# Reading an antibody interface on RPABC3

The target was RPABC3 from Basidiomycota, a subunit shared by RNA polymerases I, II and III: MAAAGILFDDLFTIRELDKGGPKFDRVSRLEAHSDNHDMNVTLDFHNELFPIQDKEKFSLALASDLNVDPTGQKDALDLSRLPSGTLADEWEYVMYGKVYKFDEGTQEKVKVYISFGGLLMCLEGNYRHISQITVGSEIYSLMRKS

The starting binder was an antibody Fv: VH: QVQLQQSDAELVKPGASVKISCKASGYDVVVIAIHWVKQKPEQGLEWIGYIRLLLDRIKYNEKFKGKATLTADKSSSTAYMQLNSLTSEDSAVYFCKMGFTSYWGQGTTLTVSS VL: DIVMTQSQKFMSTSLGNRVSVTCKASQNIEKKLAWFQQKPGQSPKTLIYSASFRYSGVPDRFTGSGSGTDFTLTINNVQSEDLAEYFCQQSKSRPFTFGGGTKLEIK

Predicted starting complex, target first:
């Protein structure tokens, strides 16, 4: 098993930053598209802690509870070995939150909604890439500039 | 405004220990790693390590294992670096910084003098 | 450890000129490089991240370029407030090492 607890990972390119202008001090909203899985993400983030600009790329991973270990030890996830082969050891920006909504239907694309203490993420795309994400679960977002 | 405020300059004797603090304002310290950097006059900058409470991760430069101990207090948004068994080689300015952002503390001058 | 080399320790120039500060990595670090400015008696301040992106509030006369092992910070139209020491730092792998610094003097 390569990376227990990793629910999703991809590389995103920012397409829009603060569309319509910023609404909150120190919080920005990005819209980005993934390089590998044809996913769309809309994400609120602390713009002074994760300075990033239009057209930049970033890695995004979603992980389950970092304290889950069959041996009962409280070890951090091994973030150096992601399934995509992305080096993750030096994650720059980490948020903790809860999955609060999953819009599934018979359509090709579904949406999952995650709240990180009021900062919102909407991840949209084919169900097969986000099928391990369940409503009510606790989740970590891990972000790094490429 | 994001700000990192470090504790005051220290003058200590060889063999002692010192604990330098770095208090974050404007953001919760658990969201981003706090890095520590040593600057000696005319010798440049050395990366000591980082602490990230959210991931329960502490990583050290091998050179500083046993010399430095990094801790943090989530409730006060304060990171700490303890330096042990001080010698004159530990005399330097020590900085904390928020990850790879532009936010550096003001520096804490440590003078180890017999 | 990745060694970061700034071969020029001192540079001197006049107001309005263009200067280039170089930084060489001992191995491929992709674009995982930052440039810092440190004025006398002050903390370092980030100018450039990811080799070429300016930090918020940094004048556009500062530009970064390079990838792999060879990196350049270019300062166009040098101003008097640019009197400082300039450092590079790699973020590819731990320990996150710094260059030795380049002191810019303005006549």
């Amino acid at each position: 098993m390569a990376a227990a607890g990793i629910l999703f990972d991809d590389l995103f390119t920012i397409r829009e930053l603060d569309k319509g202008g910023p609404k909150f001090d120190r919080v920005s909203r990005l819209e980005a598209h993934s390089d590998n899985h044809d996913m769309n993400v809309t994400l609120d983030f602390h713009n002074e802690l994760f300075p990033i600009q239009d057209k930049e790329k970033f890695s995004l991973a979603l992980a389950s509870d970092l304290n889950v270990d069959p041996t009962g030890q409280k070890d951090a996830l091994d973030l150096s070995r992601l399934p995509s082969g992305t080096l993750a050891d030096e994650w720059e920006y980490v948020m903790y939150g809860k999955v609060y909504k999953f819009d599934e239907g018979t359509q090709e694309k579904v949406k999952v909604y995650i709240s990180f203490g009021g900062l919102l993420m909407c991840l949209e795309g084919n169900y097969r890439h986000i099928s391990q994400i369940t409503v009510g679960s606790e989740i970590y977002s891990l972000m790094r500039k490429s | 405004q994001v700000q990192l405020q470090q504790s005051d300059a220290e003058l200590v004797k060889p063999g002692a220990s010192v604990k330098i603090s770095c208090k974050a304002s404007g953001y919760d310290v658990v969201v981003i790693a706090i890095h520590w950097v040593k600057q000696k006059p005319e010798q440049g900058l050395e990366w000591i390590g980082y602490i990230r409470l959210l991931l329960d991760r502490i990583k050290y430069n091998e050179k500083f294992k046993g010399k430095a101990t990094l801790t943090a207090d989530k409730s006060s948004s304060t990171a700490y670096m303890q330096l042990n068994s001080l010698t004159s080689e530990d005399s330097a300015v020590y900085f904390c910084k928020m990850g790879f952002t532009s936010y550096w503390g003001q520096g804490t001058t440590l003078t180890v003098s017999s | 450890d990745i060694v970061m080399t700034q071969s020029q320790k001192f540079m001197s120039t006049s107001l309005g000129n263009r200067v280039s500060v170089t930084c060489k990595a001992s191995q491929n670090i992709e674009k995982k490089l930052a440039w810092f400015q440190q004025k006398p008696g002050q903390s370092p301040k980030t100018l450039i991240y990811s080799a070429s992106f300016r930090y918020s509030g940094v004048p556009d006369r500062f530009t970064g370029s390079g990838s792999g092992t060879d990196f350049t910070l270019t300062i166009n139209n040098v101003q008097s407030e640019d009197l400082a020491e300039y450092f590079c730092q790699q973020s590819k792998s731990r320990p996150f090492t710094f260059g030795g610094g380049t002191k810019l003097e303005i006549k």

The site included a strand around target Val94, a stretch from His46 to Glu56, the acidic loop at Asp89 and Glu90, and the C-terminal Arg144 and Lys145. Numbering runs sequentially along each chain, without an antibody scheme. Every structure and binding effect described here was computed, not measured. Each design was compared with its parent, the best design up to that point.

## The edges and centre of the site

The first design was heavy Y27L/R57S/Y103G. Tyr27 had packed against target Arg26 and His46, Arg57 had grazed Leu79, and Tyr103 had hydrogen-bonded to Glu48. The predictions suggested that these mutations may render the binder less potent than its parent. No reliable pose emerged. Losing polar contacts may have mattered, but no mutation could be singled out.

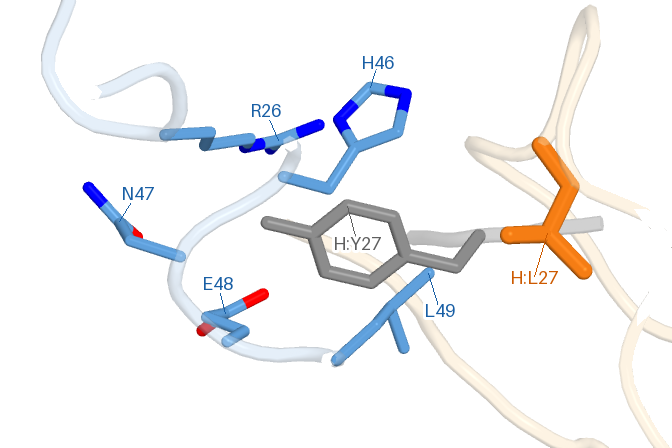
Heavy Y27L near target Arg26, His46 and Glu48, with the old side chain gray, the new one orange and target residues blue. Here and below, any dashes link polar atoms that lie close in one sampled model; some don't hold up in repeat predictions, and the text doesn't count them.

Next came heavy I32V with light S93R/R94V. Ile32 had rested on target Leu49, Ser93 had no steady partner, and Arg94 had formed a salt bridge with Glu90. The model output was improved binding, and this became the parent. Heavy Val32 kept Leu49, light Arg93 brushed Asp89, and light Val94 packed on Asp89 and bonded to it through the backbone. Heavy Tyr50 also reached the Asp89 backbone, so a closer fit perhaps outweighed the lost salt bridge.

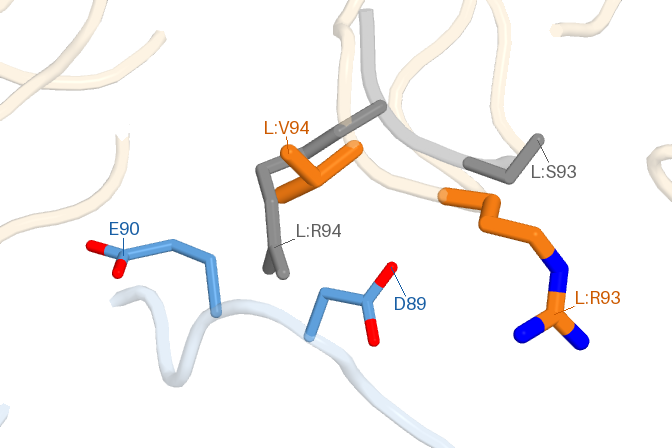
Light S93R/R94V beside target Asp89 and Glu90.

Heavy L54A was paired with light S50T. Leu54 had covered target Val94, Met95, Tyr96 and Tyr140, while Ser50 had only skimmed Glu56 and Lys145. In short, predicted binding was far worse. The complex could not be placed confidently, plausibly because alanine was too small to cover that hydrophobic patch, although S50T may have contributed.

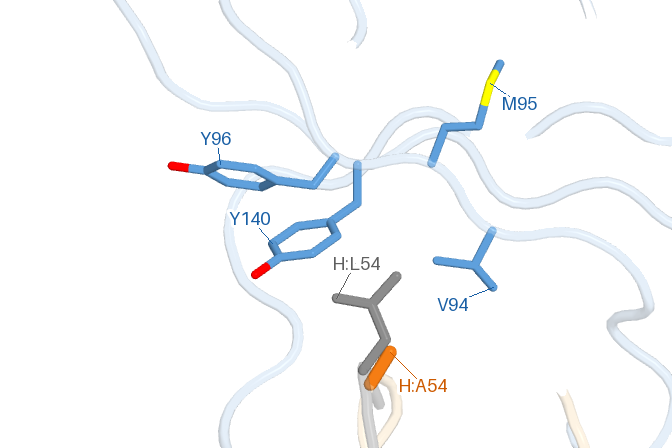
Heavy L54A over target Val94, Met95, Tyr96 and Tyr140.

Light Y49A/Y55K/F96V replaced three aromatics. Tyr49 had packed on target Pro51 and Lys145 and hydrogen-bonded to Gln53 and Glu56, Tyr55 had lain on Pro51, and Phe96 on Glu90. Computationally, this binder compared very unfavorably with its parent. Its pose was uncertain too. Rings offer broad packing surfaces, particularly to proline, and removing them together probably cost too much.

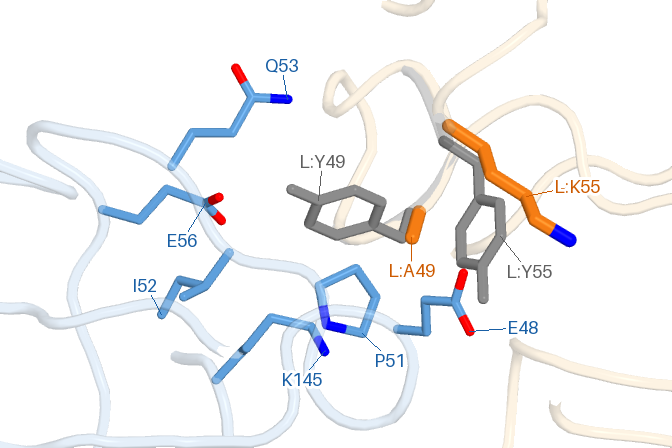
Light Y49A/Y55K, laid onto the parent's pose, near target Pro51, Gln53, Glu56 and Lys145.

## The charged surfaces

Another design combined heavy R57Y with light K32H/F53S. Arg57 had barely reached target Leu79 and Asp89, Lys32 had sat near the like-charged Arg144, and Phe53 had leaned on Glu56. The set was predicted to make the binder more potent and was carried forward. Heavy Tyr57 hydrogen-bonded to Asp89, light His32 packed on Arg144, and light Ser53 hydrogen-bonded to Glu56. Heavy Lys59 also gained a salt bridge to Asp89. Relieved repulsion and better partners for the carboxylates probably both helped.

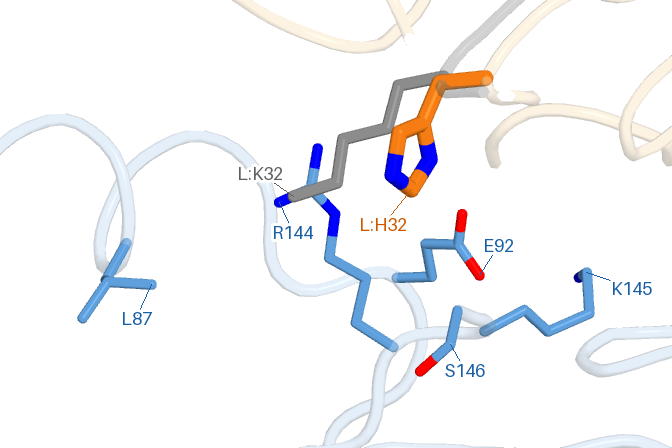
Light K32H beside target Arg144, Lys145 and Ser146.

Heavy K59N/S102K came with light R93Y. Lys59 had held that bridge to target Asp89, Ser102 had no regular contact, and Arg93 had grazed Thr86 and Glu90. The model returned severely impaired binding. Heavy Asn59 hydrogen-bonded to Asp89 and heavy Lys102 bridged to Glu48, but the pose shifted and heavy Leu54 left Val94 and Met95. The new bridge apparently could not repay those losses.

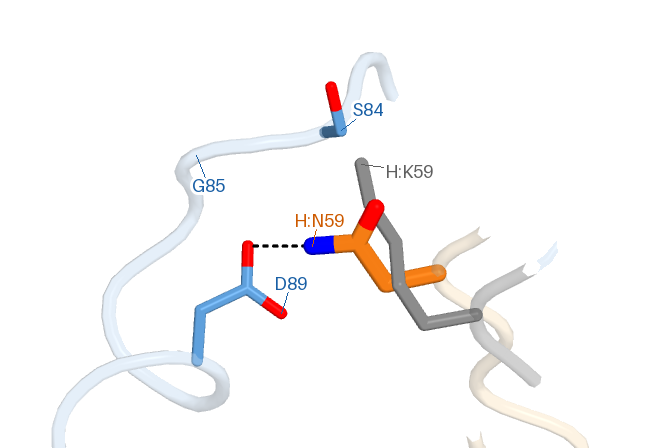
Heavy K59N next to target Asp89.

Heavy A33P accompanied light K92E. Ala33 had no stable contact, whereas Lys92 had bonded through its backbone to target Arg144 while bringing a positive charge close to it. The short version was better predicted binding, making this the new parent. Light Glu92 kept the backbone bond and added a salt bridge, while heavy Pro33 just touched target Glu92. Turning repulsion into attraction seemed the likelier cause, though proline may have steadied its loop.

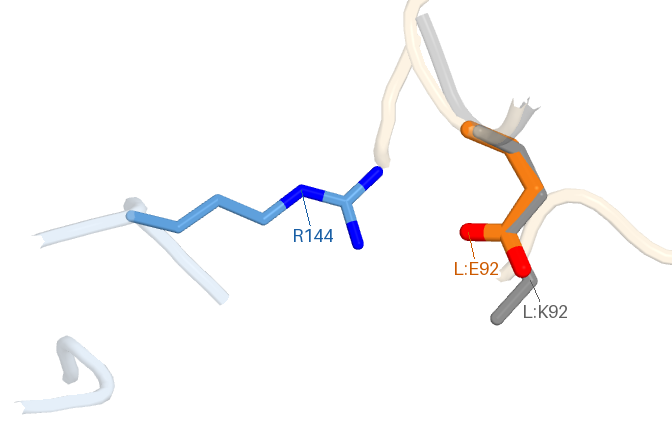
Light K92E facing target Arg144, with the old binder laid onto the new pose.

## The heavy-chain loops and their neighbours

Heavy V31I was tried with light Y49F. Val31 had nestled among target His46, Leu49, Tyr93, Val94 and Met95, pairing backbones with Val94, and Tyr49 had hydrogen-bonded to Gln53. In the computation, this binder bound less favorably than its parent. Heavy Ile31 retained only Leu49, suggesting crowding, and light Phe49 kept its packing but lacked the hydroxyl for Gln53.

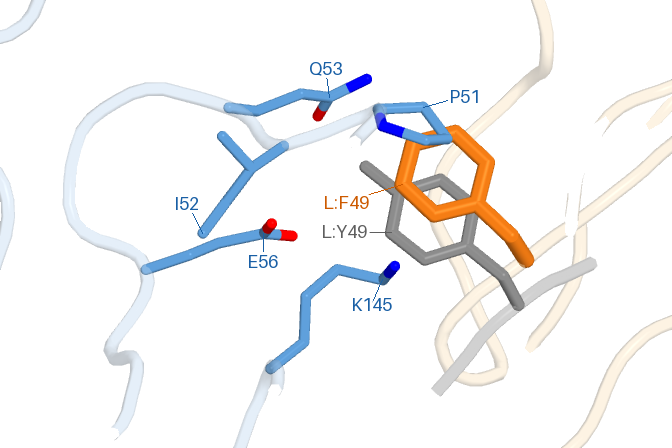
Light Y49F among target Pro51, Ile52, Gln53 and Lys145.

In heavy Y50V/L55Y, the old Tyr50 had bonded to the backbone of target Asp89, and Leu55 had packed on Leu66 and Tyr140. The pair was expected to leave the binder far less potent. Val50 barely reached Asp89, Tyr55 kept only Leu66, and the pose moved. A missing hydrogen bond or an oversized ring could each have dislodged it.

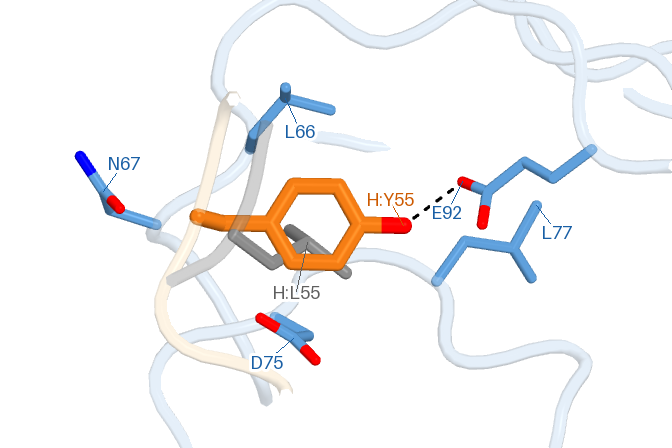
Heavy L55Y near target Leu66, with the old binder laid onto the new pose.

Heavy V31L/L55I was joined by light S91Y. Val31 had sat against the target Val94 strand, Leu55 against Leu66 and Tyr140, and Ser91 had made a backbone bond to Arg144. The model output was impaired binding. Most of these contacts survived, though heavy Leu31 no longer packed on Val94 and heavy Thr101 left Leu49. The contacts did not clearly explain the decline.

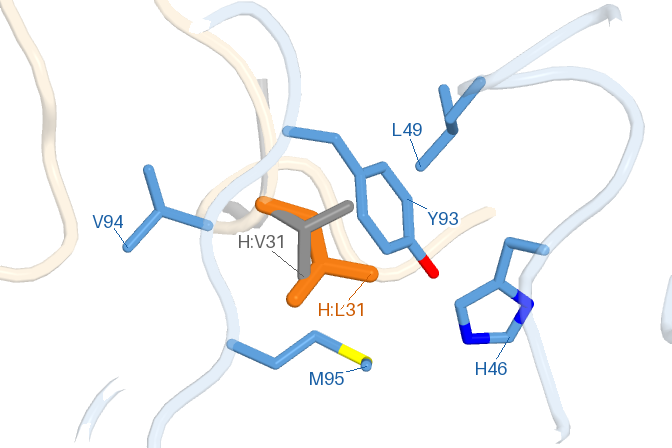
Heavy V31L among target His46, Leu49, Tyr93, Val94 and Met95.

Heavy Y27N/Y103R replaced two tyrosines that had both packed on and hydrogen-bonded to target Glu48, with Tyr27 also touching Arg26 and His46. Briefly, the prediction was little change, and the parent stayed. Both new residues made only glancing contacts, but heavy Val2 gained Glu48 and Leu49, perhaps compensating. Neither tyrosine appeared indispensable in this parent.

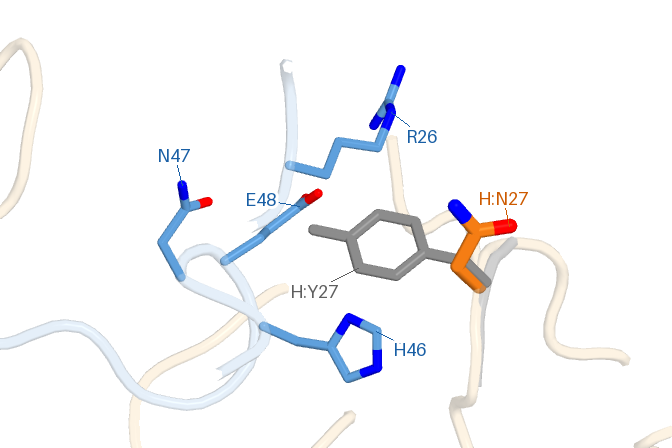
Heavy Y27N near target Arg26, His46 and Glu48.

## The light-chain rim

Heavy F100L went with light R54H. Phe100 had grazed target Pro51 and Glu92, and Arg54 had bonded to Gln53 through its backbone. Computationally, this binder bound comparably to the parent, which was retained. Heavy Leu100 remained marginal and light His54 kept the bond, which presumably needed no particular side chain.

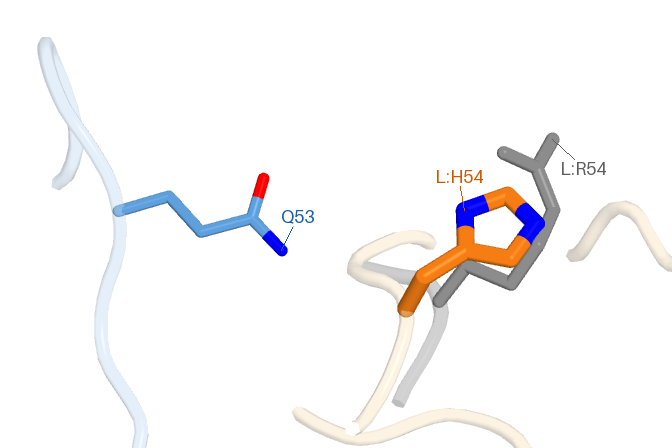
Light R54H beside target Gln53.

Light H32R/S91Y/R93K followed. His32 had packed on target Arg144 and Ser146 and bonded to the Lys145 backbone, Ser91 had bonded to Arg144, and Arg93 had rested on Leu87. The model indicated that the trio may render the binder much less potent. Arg32 put positive charge back beside Arg144, Tyr91 lost the backbone bond, and Lys93 left Leu87. Heavy Val31 also lost packing. Renewed repulsion was a plausible contributor.

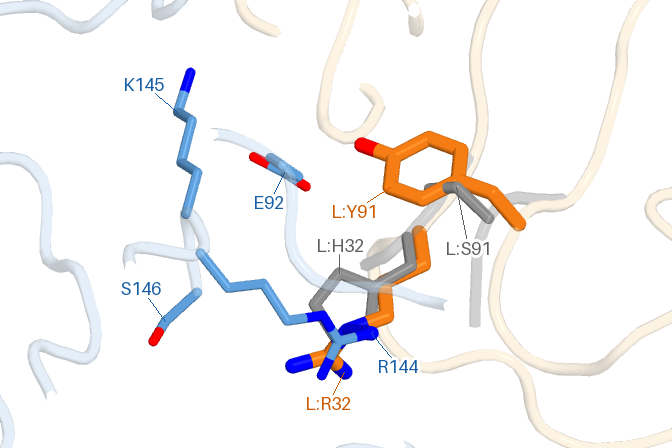
Light H32R/S91Y near target Glu92, Arg144, Lys145 and Ser146.

Heavy I58L was combined with light V94Y. Ile58 had no lasting contact, while Val94 had packed on target Asp89 and made a backbone bond to Glu90. The model gave strongly impaired binding. Heavy Leu58 stayed clear of the target. Light Tyr94 hydrogen-bonded to Asp89, but the pose shifted and heavy Tyr27 lost Arg26 and Glu48. The ring was perhaps too bulky there.

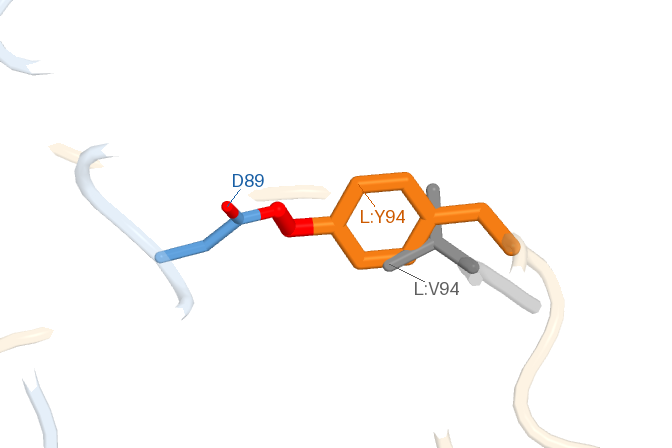
Light V94Y against target Asp89, with the old binder laid onto the new pose.

Heavy D56S came with light R54P/S91R. Asp56 had no steady partner, while Arg54 and Ser91 had used their backbones to bind target Gln53 and Arg144. The short version was essentially no predicted change, so the parent stood. Both bonds persisted, probably explaining the tolerance, even with arginine at light 91.

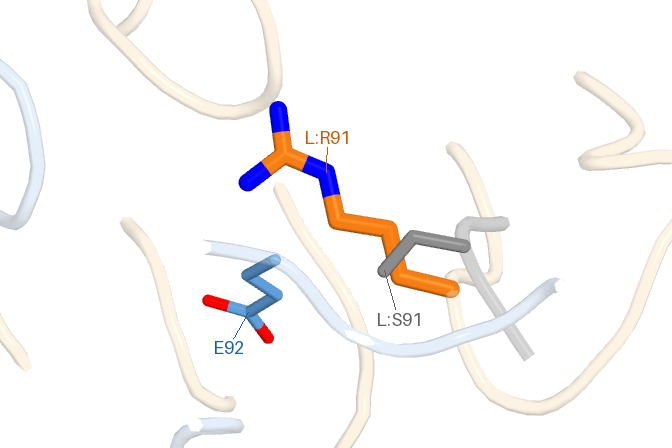
Light S91R near target Glu92.

## What the target wants

The best design carried heavy I32V/A33P/R57Y and light K32H/F53S/K92E/S93R/R94V. It had a confidently modelled interface and was predicted to bind far better than the start: VH: QVQLQQSDAELVKPGASVKISCKASGYDVVVVPIHWVKQKPEQGLEWIGYIRLLLDYIKYNEKFKGKATLTADKSSSTAYMQLNSLTSEDSAVYFCKMGFTSYWGQGTTLTVSS VL: DIVMTQSQKFMSTSLGNRVSVTCKASQNIEKHLAWFQQKPGQSPKTLIYSASSRYSGVPDRFTGSGSGTDFTLTINNVQSEDLAEYFCQQSERVPFTFGGGTKLEIK

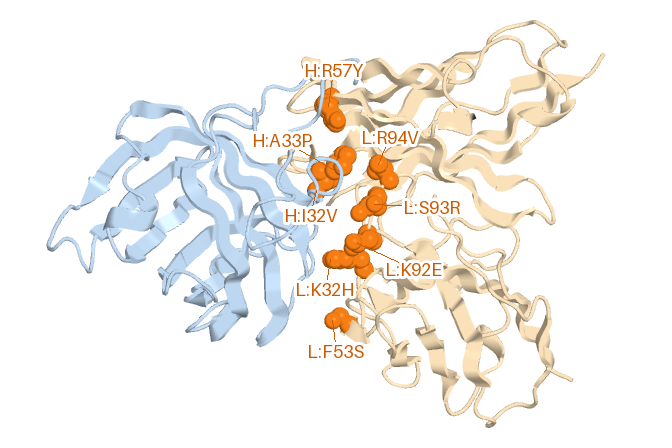
The final complex, with the target pale blue, the binder pale orange and side chains differing from the start as orange spheres.

Because mutations came in groups, these preferences are inferences. The predictions favored closely fitted aliphatic residues on the target's hydrophobic surface: heavy Val31 against the Val94 strand, heavy Leu54 over Val94 to Tyr96, and heavy Leu55 on Leu66 and Tyr140. Around target Asp89 they favored hydrogen-bond donors and positive charge, from heavy Tyr50, Tyr57 and Lys59, with compact light Val94 alongside. Target Arg144 was best met by light His32 and acidic Glu92, Pro51 by light Tyr49 and Tyr55, and Glu56 by polar light Ser53. Light 54, which bound through its backbone, tolerated very different side chains.

The predictions argued against positive charge at light 32 or 92, added bulk at heavy 31, rings at heavy 55 or light 94, shrinking heavy 54, and stripping the light-chain aromatics. A new salt bridge or hydrogen bond did not rescue designs whose pose had shifted.